# Side-chain changes in a nanobody against a GIY-YIG domain-containing protein

The target was a bacterial GIY-YIG domain-containing protein.

Target sequence: MNYTYIVECRDKSLYTGWTTDLEKRIVAHNAGNGAKYTKSRRPVKLVYAEEHETKSDAMKREYAIKRMTRQEKLKIIKKGNIIPDARRIKVQIHT

Starting nanobody, numbered sequentially along the chain: EVQLVESGGRLVRTGGSLRLSCAASGLTPSSGLMSWFRQAPGKEREVVADIDKNGDATWHADFVKGRFTISRDNAKNTVYLQMNSLKPEDTAVYYCARWSIANRRFRIHWGQGTQVTVSS

This is the structural model for those sequences.
């Protein structure tokens, strides 16, 4: 499986990448063997990931996310962590 | 869904040892990184250690390096944190965390936490 992911660095900045082994990649980032950007901003934590059937799709999505603003990235992170929200509780059904 | 339950936190003396456990239930199609975090009073939650699904790759934060060891037993779906040479500064609530992807939804799952208190 191929993953496009976002990590939050120690300084709260966001880094986007892709990988075929998400867990080993996060360990590598924290060990200082990940990326130049994250090496000086350790530790990192995973805040978002999505699956792709192909490497090409994961890389294409990585490129798209890297072009996003911080606010756009935060929006997809929030959507990825959706828990049943309180708004559905306010919808009453009268039957 | 994935349920995480930490256990093993208690009061210990400085220099003591303790092993925390994080039992997971509810399997998902995607594998998740298992991590230990801690939160001391008045501080932000901070990552302590990471382990991959097979236990082949591990990482430990510098402030615990040489003292704490993350491990796992996949037959029991359990992740451990062995804590040696404990210091008062290690006093915190310890949490385990795992990510999952199901039905195109990414989630981070947290346990309820287990209290570790290290006395002088």
């Amino acid at each position: 499986m191929n993953y496009t992911y976002i990590v939050e660095c120690r300084d709260k900045s966001l880094y986007t990448g892709w990988t075929t082994d998400l867990e080993k990649r996060i360990v590598a980032h924290n060990a200082g063997n990940g990326a130049k950007y994250t090496k000086s901003r350790r530790p990192v934590k995973l805040v978002y990931a999505e699956e792709h059937e192909t490497k090409s799709d994961a890389m294409k999505r990585e490129y798209a996310i890297k072009r996003m603003t911080r606010q756009e990235k935060l929006k997809i992170i929030k959507k990825g962590n959706i828990i049943p929200d309180a708004r559905r509780i306010k919808v009453q059904i009268h039957t | 869904e994935v349920q995480l339950v930490e256990s093993g936190g208690r009061l210990v003396r400085t220099g003591g040892s303790l092993r925390l456990s994080c039992a997971a239930s509810g399997l998902t199609p995607s594998s998740g990184l298992m991590s230990w975090f801690r939160q001391a009073p008045g501080k932000e939650r901070e990552v302590v250690a990471d382990i991959d699904k097979n236990g082949d790759a591990t990482w430990h934060a510098d402030f615990v390096k040489g003292r704490f060891t993350i491990s796992r037993d996949n037959a029991k779906n359990t992740v451990y944190l062995q804590m040696n040479s404990l210091k008062p500064e290690d006093t915190a609530v310890y949490y385990c965390a795992r990510w999952s992807i199901a039905n195109r939804r990414f989630r981070i799952h947290w346990g309820q936490g287990t209290q570790v208190t290290v006395s002088s």

All structures and binding effects were predicted by a model, so experiments might show otherwise.

## L33I

The CDR1 change L33I was strongly disfavored by the calculation, and the starting design remained the current lead. Leucine had rested against E23 and I26 on a target helix, whereas the variant could not be placed reliably. Branching nearer the backbone may have spoiled that fit.

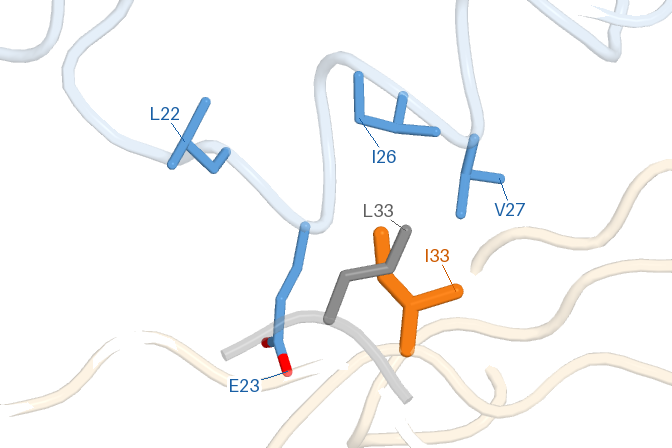
L33I is shown with the old side chain in gray, the new one in orange, and target residues L22, E23, I26 and V27 in blue. Each close-up shows one of several predicted models, with close polar atoms joined by dashes; a bond that most other predictions lack is treated as absent in the text.

## F106L

F106L, in CDR3, ranked far lower and was dropped. Phenylalanine had lain along target strand residues L46 to A49, with a backbone hydrogen bond to target G80. No dependable binding mode emerged with leucine, suggesting that the broad ring helped anchor the loop.

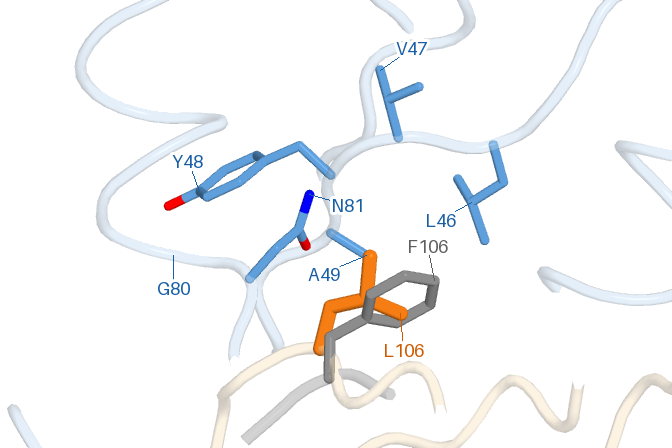
F106L is shown with target residues L46 to A49, G80 and N81.

## S31I

The predicted effect of S31I in CDR1 was positive, and this variant became the current lead. Serine had only grazed target E23, while isoleucine settled against target L22, plausibly adding useful hydrophobic contact. Binder W99 meanwhile lost its contacts with target Y3, L22 and E23 and gained a hydrogen bond to the backbone of target L46.

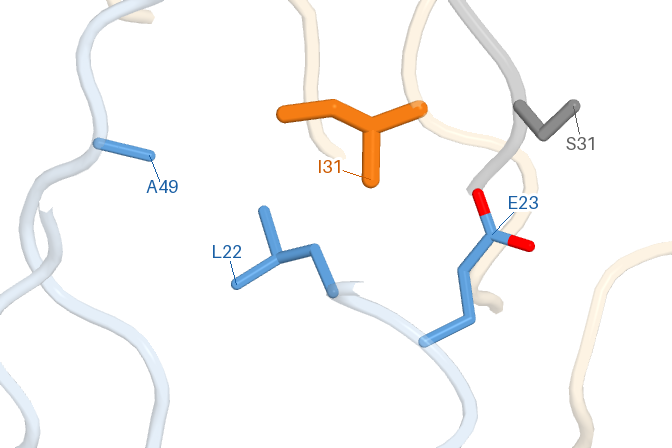
S31I is shown with target residues L22, E23 and A49.

## W99Y

With W99Y in CDR3, the nanobody was predicted to bind more tightly, and the change joined S31I in the current lead. Tyrosine stayed against target L46 but lacked tryptophan's hydrogen bond to its backbone. The contacts did not explain the gain, although a smaller ring may have been easier to accommodate.

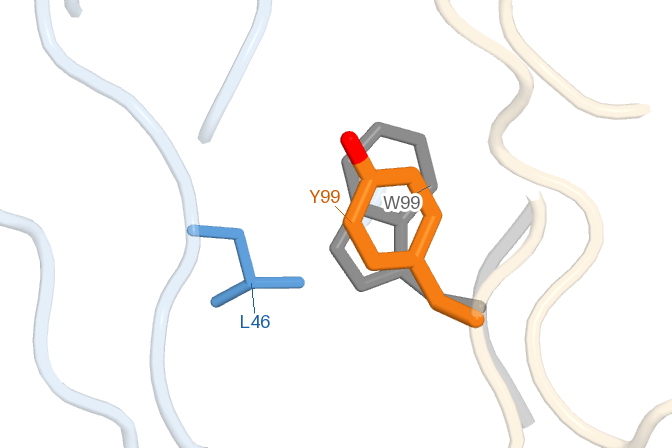
W99Y is shown with target residue L46.

## I108V

I108V in CDR3 left the ranking about the same, and the current lead was retained. Isoleucine had brushed target L46, V47 and I82, and valine made similarly faint contact with target L46 and N81. The missing methyl group apparently mattered little at this edge of the interface.

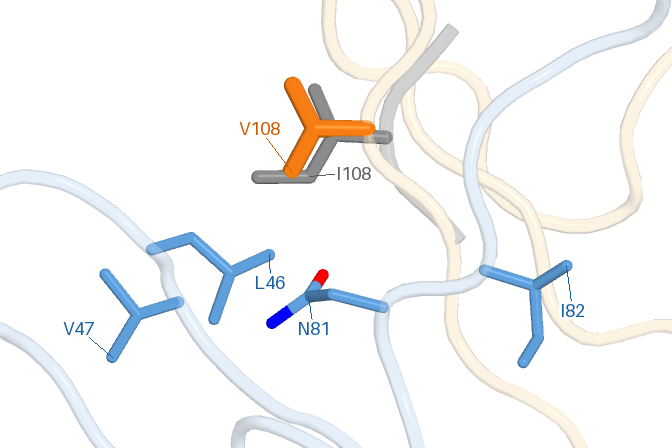
I108V is shown with target residues L46, V47, N81 and I82.

## L33F

By the model, the CDR1 variant L33F was much less likely to bind, and it was set aside. Leucine's contacts with target E23 and I26 gave way to an uncertain placement of the nanobody. A rigid, larger ring may have been too bulky beside the helix.

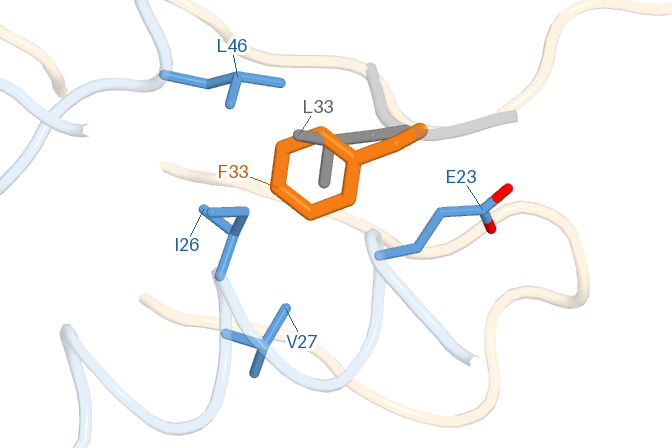
The L33F variant is laid onto the earlier design's pose, with target residues E23, I26, V27 and L46.

## F106L with S31I and W99Y in place

Repeated on the current lead, F106L had a large negative predicted effect and was not kept. Leucine reached target L46, Y48, A49 and I82 but lacked the ring's contacts with V47 and G80. The nanobody shifted, separating binder I31 from target L22 and binder I101 from target A49 and E50. New hydrogen bonds from the binder backbone to target E23, A49 and E51 apparently could not compensate.

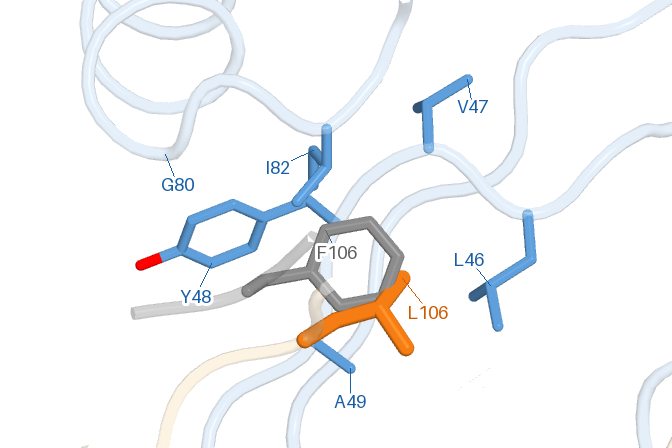
F106L is shown with target residues L46 to A49, G80 and I82.

## I101M

The CDR3 variant I101M ranked lower than the current lead and was discarded. Methionine preserved the contacts with target A49, E50 and E51 but lost the one with Y3. The branched isoleucine probably bridged these strand residues better than a flexible, linear chain.

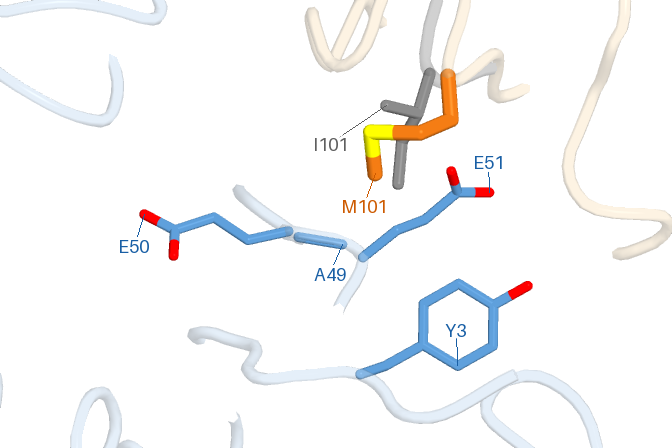
I101M is shown with target residues Y3, A49, E50 and E51.

## W59N and F106Y

The calculation strongly disfavored W59N in CDR2 combined with F106Y in CDR3, and neither was carried forward. Binder W59 had covered target N30 and P43 and hydrogen-bonded to the N30 backbone, while binder F106 had met target L46 to A49 and G80. The variant had no reliable placement. Loss of the indole, an added hydroxyl against the strand, or both could have been responsible.

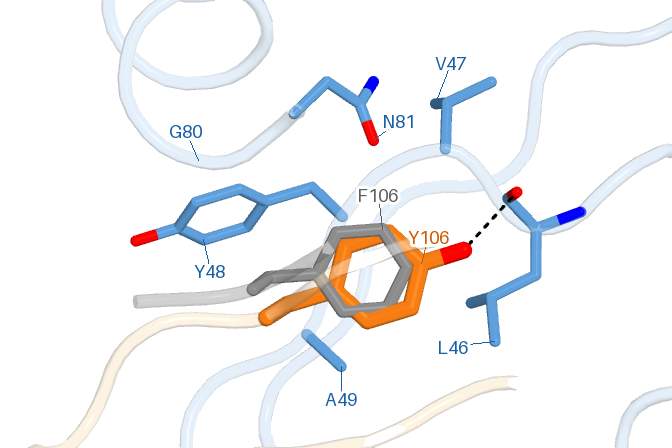
F106Y is shown with target residues L46 to A49, G80 and N81.

## R105Y

The predicted effect of R105Y in CDR3 was neutral, so arginine stayed. Both side chains only skimmed target K79. Removing a positive charge near a lysine might have eased repulsion, but the contact was presumably too slight to matter.

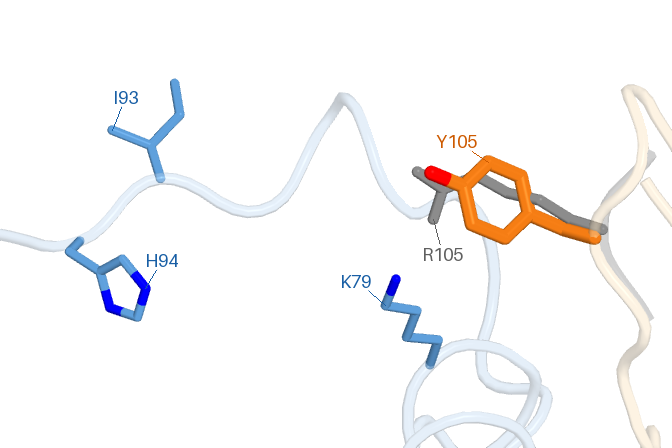
R105Y is shown with target residues K79, I93 and H94.

## I108M

The CDR3 variant I108M was predicted to bind more weakly and was not adopted. Light contacts with target L46, V47 and I82 became light contacts with L46 and N81. Valine had done the same without penalty, so the contacts did not explain the result. The β-branching shared by isoleucine and valine may have supported the loop's shape.

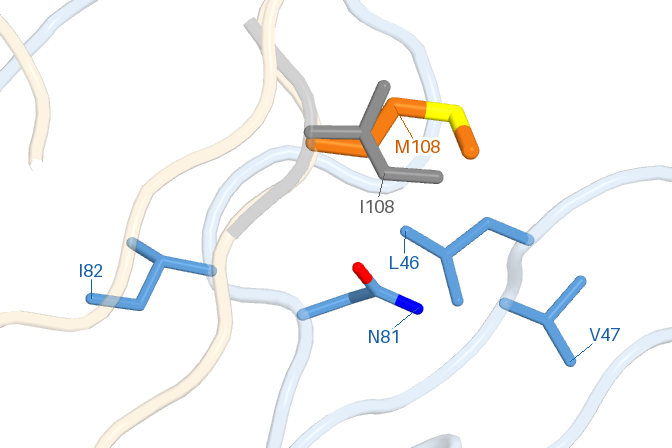
I108M is shown with target residues L46, V47, N81 and I82.

## D52T and I108V

Together, D52T in CDR2 and I108V in CDR3 ranked higher, and both entered the current lead. Binder D52 had formed a salt bridge with target K24. Threonine instead leaned against target E23, and binder D56 took over the bridge. The backbones of binder L33 and R104 gained hydrogen bonds to target E23 and N81, respectively, while binder K53 lost its packing against E23. Binder V108 kept only a marginal contact with target L46.

Because I108V alone had been neutral on the same lead, the gain probably depended on D52T, perhaps through removal of a negative charge near target E23. Cooperation between the changes remained possible.

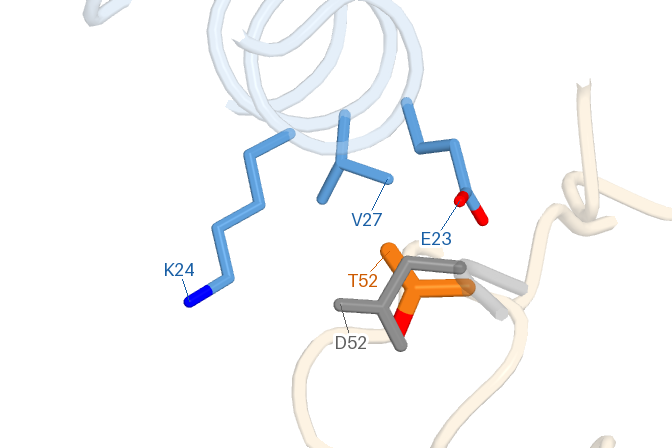
D52T is shown with target residues E23, K24 and V27.

## R104Y

R104Y in CDR3 ranked about level with the current lead and was not retained. The backbone hydrogen bond to target N81 disappeared, and tyrosine found no lasting partner. The nanobody shifted and brought its W59 against target A31, which may have offset the loss.

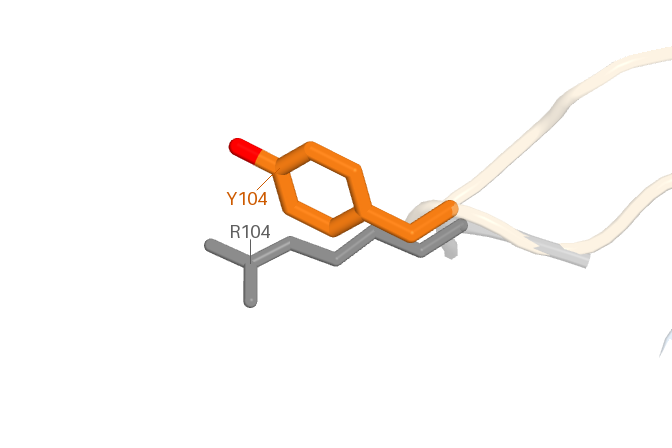
R104Y is shown with the old binder laid onto the new pose and no target residue near enough to draw.

## F106L with S31I, D52T, W99Y and I108V in place

On this background, F106L was predicted to bind far more weakly, and phenylalanine stayed. Leucine still contacted target L46 to A49 and added a backbone hydrogen bond with A49. However, the nanobody moved, and binder I101 and R104 lost their links to target E50 and N81, respectively. Reaching the same residues seemed a poor substitute for covering them with a flat ring.

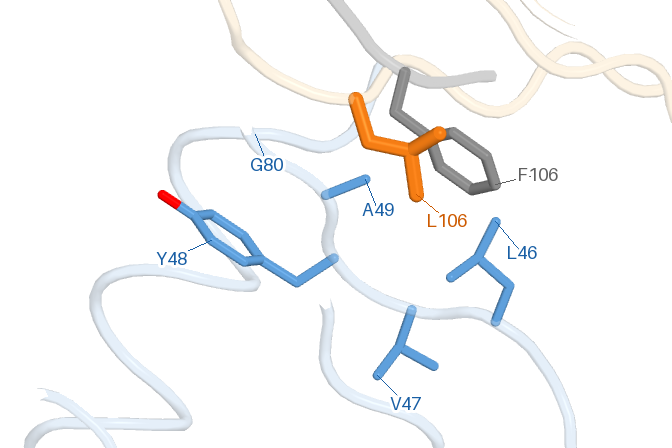
F106L is shown with target residues L46 to A49 and G80.

## L33W

L33W in CDR1 ranked far lower and was rejected. Tryptophan kept contact with target E23 and I26 and extended to L46, but its backbone no longer hydrogen-bonded to E23. In the shifted complex, binder D50, T52 and Y99 lost their interactions with target N30, E23 and L46, respectively. The large indole probably displaced its neighbors.

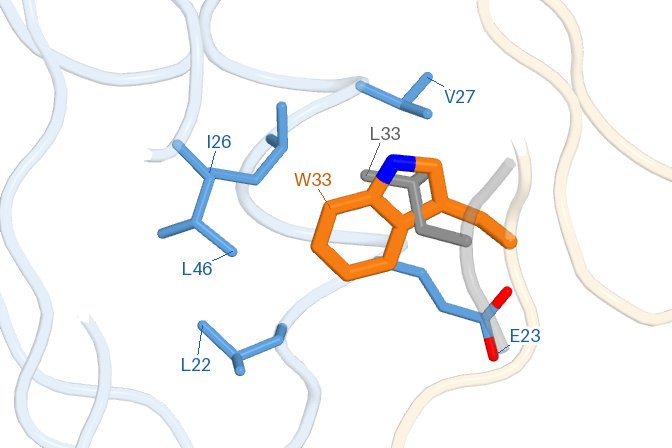
L33W is shown with target residues L22, E23, I26, V27 and L46.

## Y99Q

The predicted effect of Y99Q in CDR3 was negative, leaving the current lead unchanged. Glutamine still met target L46, but the nanobody repositioned. Binder I31 gained contacts with target Y3 and E23, while binder I101 lost target E50 and binder R104 lost its hydrogen bond to target N81. An aromatic ring may have braced this region better than a flexible amide.

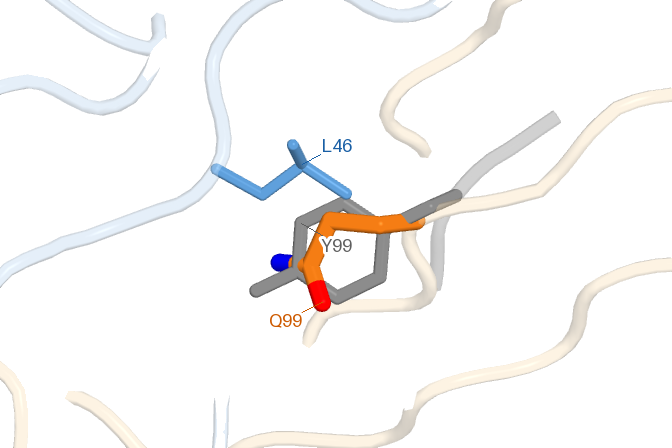
Y99Q is shown with target residue L46 and the old binder laid onto the new pose.

## S31I, D52T, W99Y and I108V combined

The best design overall carried these four changes and ranked far higher than the starting nanobody, with a confidently predicted interface.

Final sequence: EVQLVESGGRLVRTGGSLRLSCAASGLTPSIGLMSWFRQAPGKEREVVADITKNGDATWHADFVKGRFTISRDNAKNTVYLQMNSLKPEDTAVYYCARYSIANRRFRVHWGQGTQVTVSS

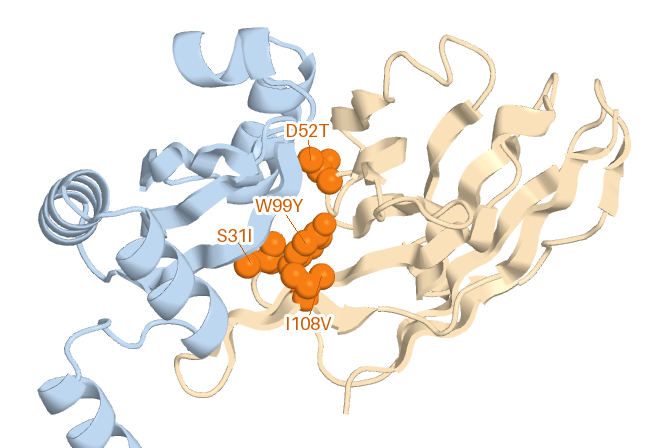
The final complex is shown with the target in pale blue, the binder in pale orange, and side chains that differ from the start as orange spheres.

The predictions favored a binder that covered both the target's helix and its neighboring strands. On the strands, they preferred phenylalanine at binder position 106 over target L46 to A49, isoleucine at 101 between target Y3 and A49 to E51, and tyrosine at 99 against target L46. On the helix, they preferred leucine at binder position 33 against target E23 and I26, hydrophobic isoleucine at 31 against target L22, and probably uncharged threonine at 52.

Binder W59 and D50 hydrogen-bonded to target N30, and binder D56 and E44 formed salt bridges with target K24 and K12. Framework F37 and V47 of the binder met target K45 and P43. None of these binder residues was changed alone, so their individual importance remained unknown.

The calculation tolerated tyrosine at binder position 104 or 105 and valine at 108. It disfavored methionine at 101 or 108, glutamine at 99, and especially isoleucine or the aromatics tried at 33, leucine at 106, and W59N paired with F106Y. Overall, the predictions appeared to favor well-fitting side chains over additional backbone hydrogen bonds.